Biochemist: The target is 1-pyrroline-5-carboxylate dehydrogenase from Gammaproteobacteria, possibly just one domain of it: MIKQIFSVDLYIRIYANKYIIRDITNPAAPEQTFESPDAFTTERLLVGRFSVGESVLKNAIKVFCSKKWLTPSPRVLIQPMDMTEGGLSEVEDRLFRELALGAGARKVVIWVGKELSVIEAQEKLDTKG

The starting design is a 63-residue minibinder: SIKAAKKRFKKEMKKLKKSYKEALKKAAGSKRAEAATKRLYKRQVDDGLDLYEKYIKKLKAAQ

Backbone model:
Amino acid sequence: MIKQIFSVDLYIRIYANKYIIRDITNPAAPEQTFESPDAFTTERLLVGRFSVGESVLKNAIKVFCSKKWLTPSPRVLIQPMDMTEGGLSEVEDRLFRELALGAGARKVVIWVGKELSVIEAQEKLDTKG
Amino acid sequence: SIKAAKKRFKKEMKKLKKSYKEALKKAAGSKRAEAATKRLYKRQVDDGLDLYEKYIKKLKAAQ
């Protein structure tokens, strides 16, 4: 597994009130679960309490970035795992993008669909999108 | 110091190259995994050089 020295790529699945994050630059490492102590999911929005969701995600991302000299801002792939019927509205897409940028990401890719393998997630992050 | 930063950066680049060679061996037999490993290495080299250049610039500006 290539060590995470100068690049950080994260695959973040969003569930009700938790994030499951995989470091896709180190695919042998197990994914980690970050549960929100305060609810961020509301009746109509997976991340309805934006400041709560942002704070939890920011702290979670620090776990993957904090241990190296010259630590880069991460690239993140965001996959909402609930409340995606019919695809994401433009508002929801912006919400997830702003959430990730506010939590410290330098690039955000949004994916809706089946759960991705590490290689598939790396490919999504390599696109311009 | 600038001298210390240069030494540390060279050490980190050596670690990255060693890790890349090991990861490439483990990806053997899969063109998809091999391609992903190569892209990640290139990205880390590029990011590392950019971060280092900015860091050295900050050190020089603080003098």

Where does it sit on the target?

Structural biologist: All structures and binding outcomes here are computational estimates, with nothing measured. The binder uses two helices. Helix 1 covers a hydrophobic surface that includes target I2, I5, F6 and W69. On helix 2, L51 and Y55 rest against the target loop carrying W69, L70 and P72. The same helix supplies salt bridges: binder R32 to target E123, R39 to D126, R43 to D9 and D126, and D47 to R106.

Biochemist: Let's call the best design so far the template, and compare each mutant with it. What does L16->Y do in the binder's helix 1?

Structural biologist: It gives a predicted loss. L16 nestles among target I2, I5 and F6, whereas the tyrosine mutant has no reliable placement. A rigid ring with a polar tip may fit poorly there. The starting design remains the template.

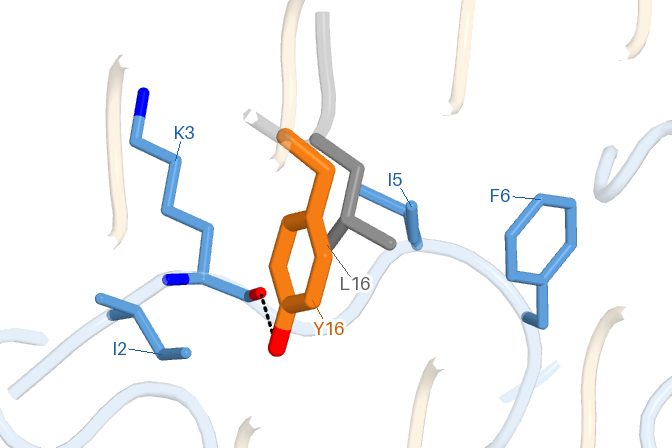
L16->Y beside target I2, K3, I5 and F6, with the old side chain gray, the new one orange and target residues blue. Each close-up shows one of several predicted models, with close polar atoms joined by dashes; the text follows the consensus of the predictions, so the two can differ.

Biochemist: What about Q44->R/G48->A, in helix 2?

Structural biologist: That is a large predicted gain, and it becomes the template. Q44 hydrogen-bonds to the backbone of target K3, I5 and F6. R44 instead bonds to target T25 and the S7 backbone while lying against F6. A48 adds a methyl group against F6, which glycine only grazes. Binder R43 also gains a hydrogen bond to target S7, while binder F9 leaves target F6 and binder S19 leaves target K3. Longer reach and closer packing could both contribute, but this mutant cannot separate them.

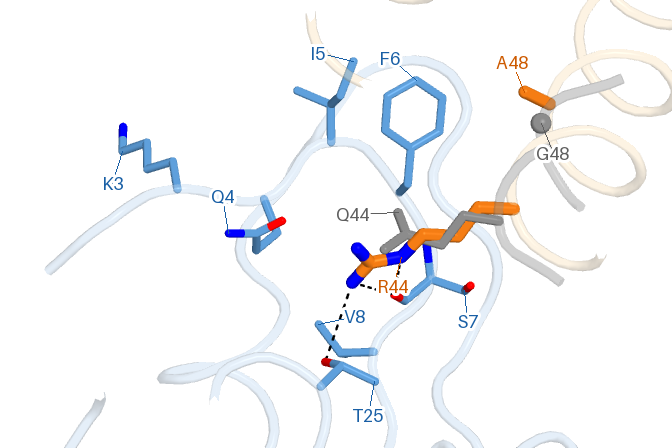
Q44->R/G48->A with target residues K3 through V8 and T25.

Biochemist: And F9->D, in helix 1?

Structural biologist: It is expected to hurt badly. In the template, F9 leans on target W69 and L70; with aspartate, the binder's position is uncertain. A short, charged side chain is probably a poor partner for those greasy residues, so F9 stays.

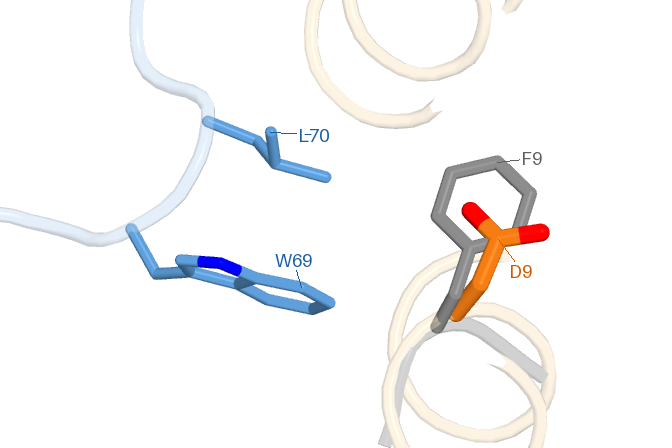
F9->D laid onto the earlier design's pose, near target W69 and L70.

Biochemist: One turn along, how does E12->F fare?

Structural biologist: It is expected to help, and the template takes it. E12 touches target I5 and F6, while F12 spans F6 and L70. Replacing a charge with a ring plausibly suits this nonpolar surface. Binder S19 takes over from M13 in touching target F6, and the hydrogen bonds from binder R43 to target S7 and binder R44 to target T25 disappear, so those seem dispensable.

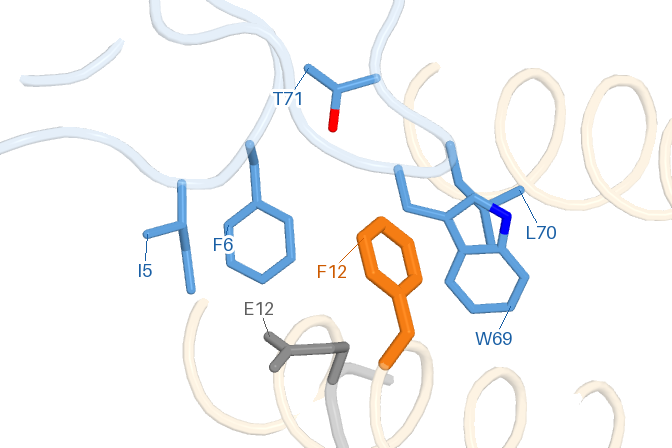
E12->F among target I5, F6, W69, L70 and T71.

Biochemist: What happens with the charge reversal R44->E?

Structural biologist: A large loss is predicted. R44 lies along target F6 and hydrogen-bonds to the S7 backbone, but the mutant finds no convincing arrangement. Glutamate is shorter and cannot donate a hydrogen bond, which may be why.

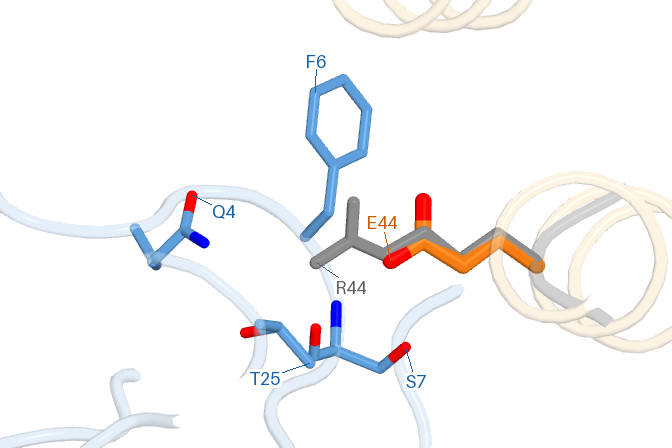
R44->E laid onto the earlier design's pose, with target Q4, F6, S7 and T25.

Biochemist: How about K15->Q, in helix 1?

Structural biologist: This too is a large predicted loss. K15 only brushes target F6, and Q15 makes no lasting contact with the target. The contacts do not explain an effect of this size.

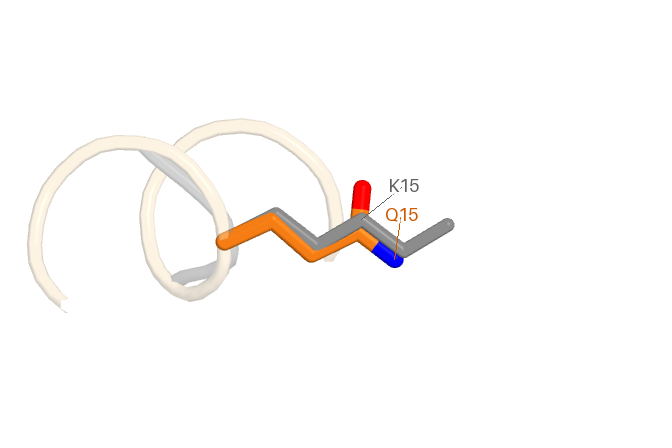
K15->Q, with the old binder laid onto the new pose and no target residue near enough to draw.

Biochemist: And R39->H, in helix 2?

Structural biologist: Histidine is expected to hurt a great deal. R39 rests against target D126 and forms a salt bridge with it, while the mutant cannot be placed with confidence. Being shorter and mostly neutral, histidine probably cannot preserve that pairing.

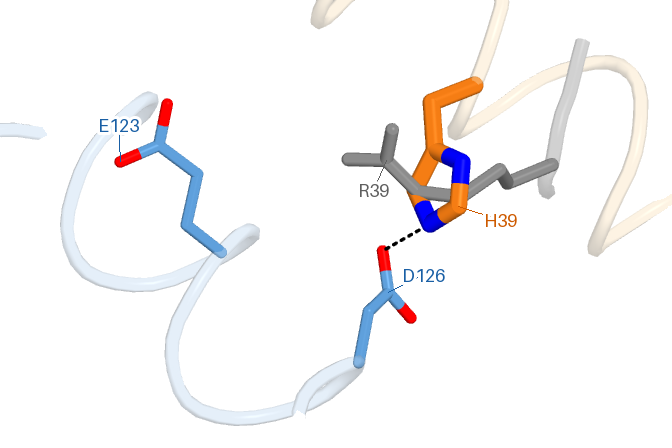
R39->H near target E123 and D126.

Biochemist: What does R44->Q do, restoring the original residue?

Structural biologist: It brings a large predicted loss. Without arginine's contacts to target F6 and the S7 backbone, no dependable binding mode emerges. Because A48 and F12 are still present, this isolates R44 as important in the current template. Glutamine can donate hydrogen bonds too, so arginine's length or positive charge is the likelier advantage. R44 stays.

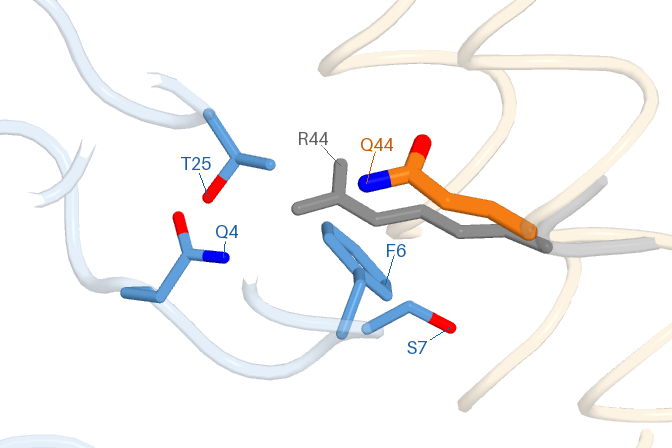
R44->Q beside target Q4, F6, S7 and T25.

Biochemist: What about A36->Y, also in helix 2?

Structural biologist: That gives a predicted gain and is carried forward. Alanine scarcely reaches target I119 and Q122. Tyrosine sits against target T25 and Q122 and hydrogen-bonds to D9, on a strand. It appears to fill unused space with its ring while offering a hydroxyl to the carboxylate.

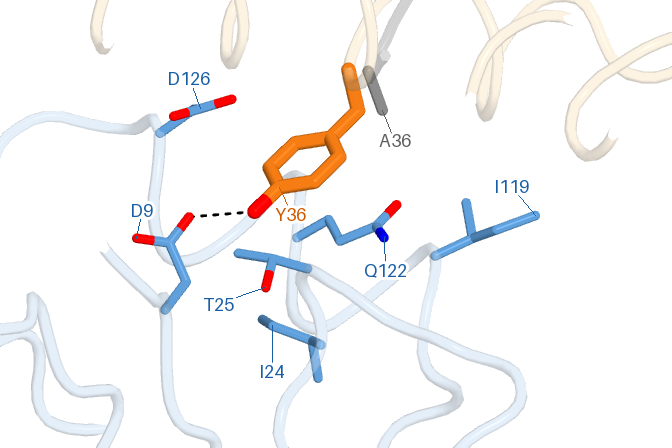
A36->Y with target D9, I24, T25, I119, Q122 and D126.

Biochemist: How does Y36->L/L51->M compare?

Structural biologist: The pair is expected to hurt severely. In the template, Y36 engages target D9, T25 and Q122, and L51 fits against target L70, T71 and P72. The mutant's docking is unresolved. Leucine cannot make the hydrogen bond to D9, and methionine may fit the loop differently, but neither mutation can be blamed alone.

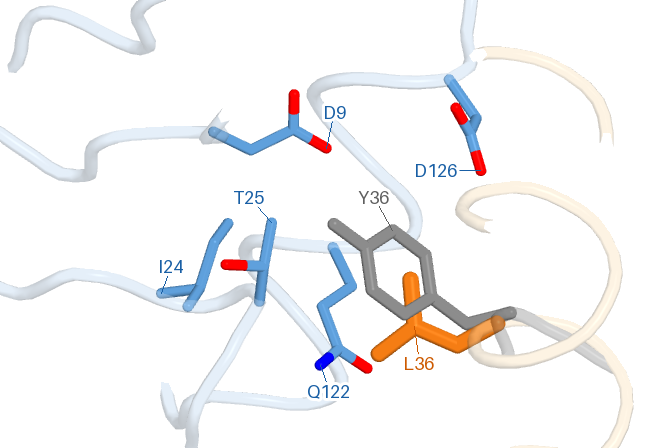
Y36->L laid onto the earlier design's pose, with target D9, I24, T25, Q122 and D126.

Biochemist: And L16->M/V45->G, one in each helix?

Structural biologist: Predicted binding is essentially unchanged, so the template stands. M16 touches target F6 as leucine does, and position 45 has no persistent target contact either way. A flexible hydrophobic side chain seems an adequate substitute at 16.

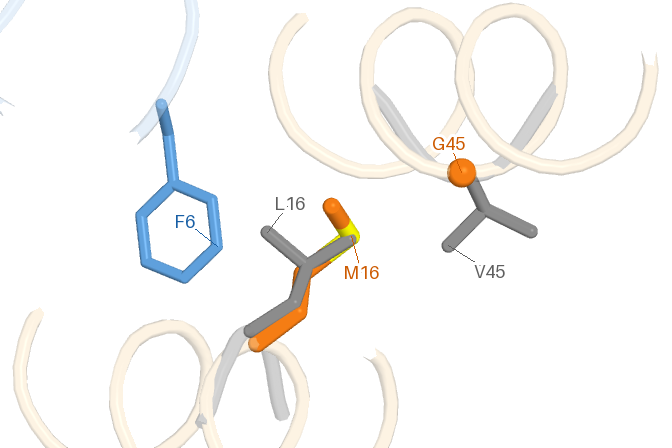
L16->M/V45->G with target F6.

Biochemist: What comes of Y52->K, in helix 2?

Structural biologist: A large predicted loss. Y52 covers target W69 and L70 in the template, and the lysine mutant has no well-defined position on the target. As with F9->D, trading a ring for a charge probably spoils packing against this hydrophobic loop.

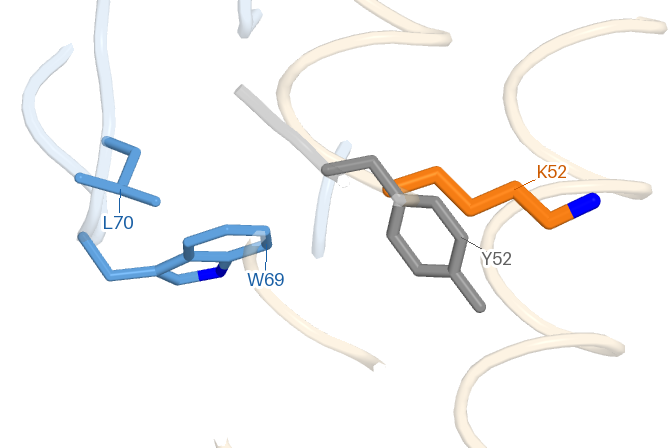
Y52->K next to target W69 and L70.

Biochemist: What about D47->L, on the same helix?

Structural biologist: It is expected to hurt greatly. D47 touches target P72 and forms a salt bridge with R106; with leucine, the modelled complex is unreliable. Leucine cannot balance the charge on R106, so added hydrophobicity seems a poor exchange here.

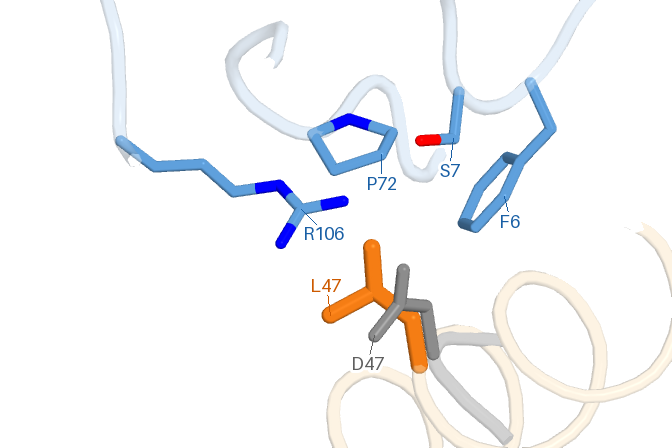
D47->L among target F6, S7, P72 and R106.

Biochemist: And Y36->R?

Structural biologist: The prediction is a large loss. Tyrosine bonds to target D9 and fits against T25 and Q122, whereas the arginine mutant settles into no trustworthy orientation. Nearby acidic residues apparently are not enough to favor a positive charge, which suggests that tyrosine's shape and hydroxyl matter. Y36 stays.

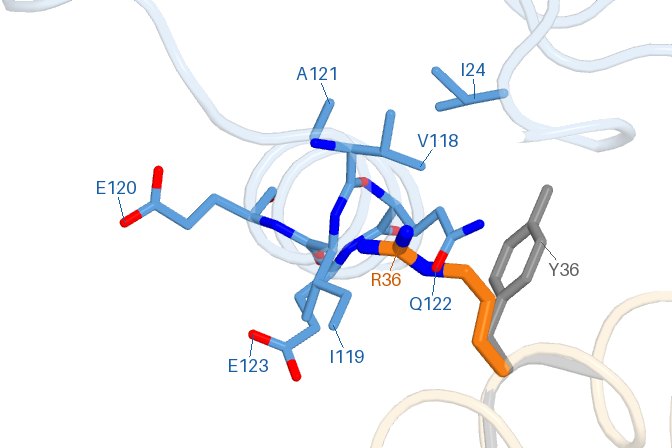
Y36->R laid onto the earlier design's pose, with target I24 and V118 through E123.

Biochemist: How does K18->E fare, in helix 1?

Structural biologist: It is predicted to be about neutral and is not adopted. Neither residue keeps in contact with the target, which may explain why reversing the charge is tolerated. Binder F9 loses its contact with target W69 at no evident cost.

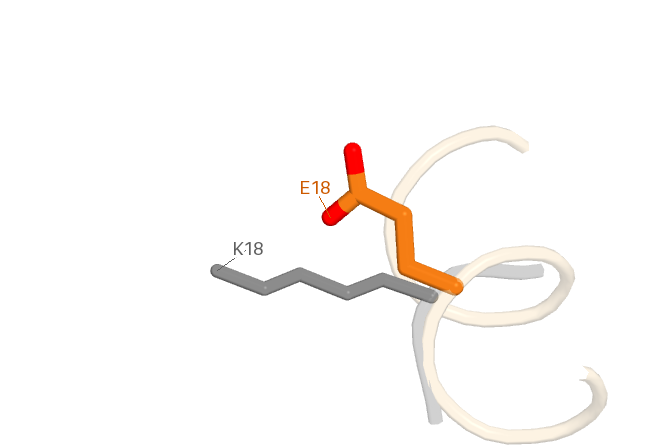
K18->E, with no target residue close enough to show.

Biochemist: What about K3->E/K15->A, both in the binder's helix 1?

Structural biologist: No appreciable change is expected, and the template is kept. Binder position 3 has no stable target contact with either residue. K15 skims target I5 and F6, and A15 still skims F6. Lysine therefore seems unnecessary at 15 in this setting, leaving the K15->Q result unexplained.

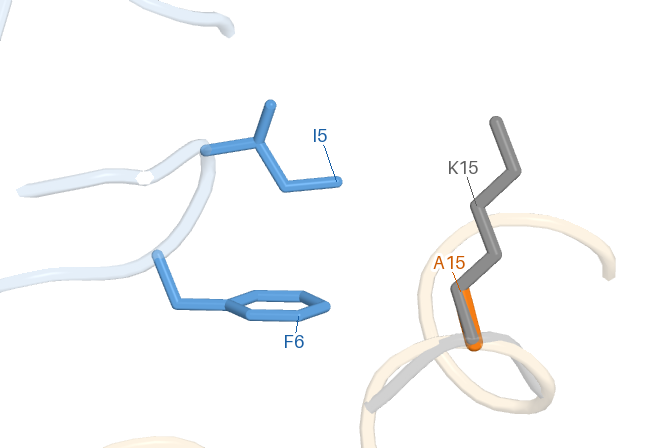
K15->A near target I5 and F6.

Biochemist: And F9->Y?

Structural biologist: Predicted binding comes out about level, so F9 is retained. Phenylalanine meets target W69 and L70, while tyrosine keeps only L70. Set beside the aspartate result, this suggests that a ring against L70 is the useful feature.

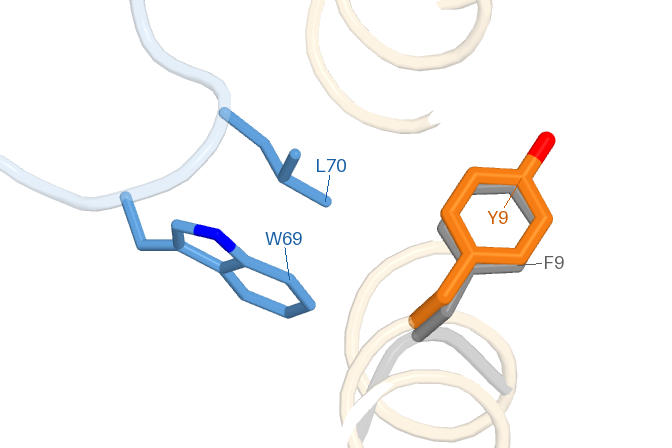
F9->Y beside target W69 and L70.

Biochemist: Which design is best overall?

Structural biologist: The one carrying E12->F/A36->Y/Q44->R/G48->A, a large predicted gain over the start, with a confidently modelled interface. Its sequence is: SIKAAKKRFKKFMKKLKKSYKEALKKAAGSKRAEAYTKRLYKRRVDDALDLYEKYIKKLKAAQ

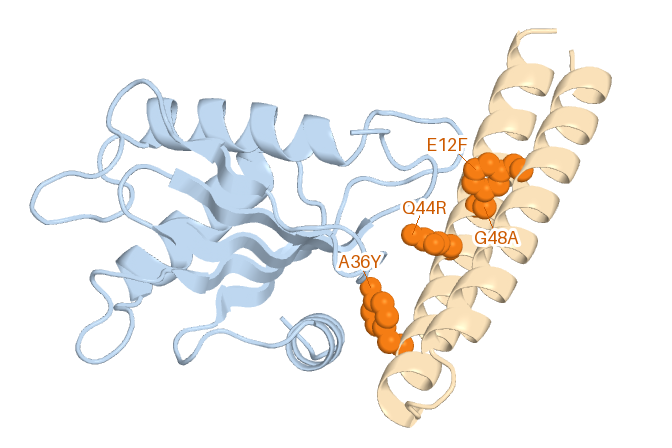
The whole final complex, with the target pale blue, the binder pale orange and side chains that differ from the start as orange spheres.

Biochemist: So what does this target want from a binder?

Structural biologist: The predictions favor hydrophobic cover over target F6 and the loop from W69 to P72. That means aromatic rings at binder positions 9, 12 and 52, and leucine or methionine at 16. Binder A48, L51 and Y55 also line the loop, though their individual contributions are not isolated.

Along helix 2, they favor specific polar partners: tyrosine at 36 reaching target D9, arginine at 39 for D126, arginine at 44 for F6 and the S7 backbone, and aspartate at 47 for R106. Binder R32 and R43 add salt bridges to target E123 and D9, but no mutant tests them.

They argue against charges at binder positions 9, 12 and 52, tyrosine at 16, arginine at 36, shorter replacements for R39 or R44, and leucine at 47. Glutamine at 15 is also disfavored, for no clear reason. Binder positions 3, 18 and 45, which make no sustained contact with the target, appear freer to vary.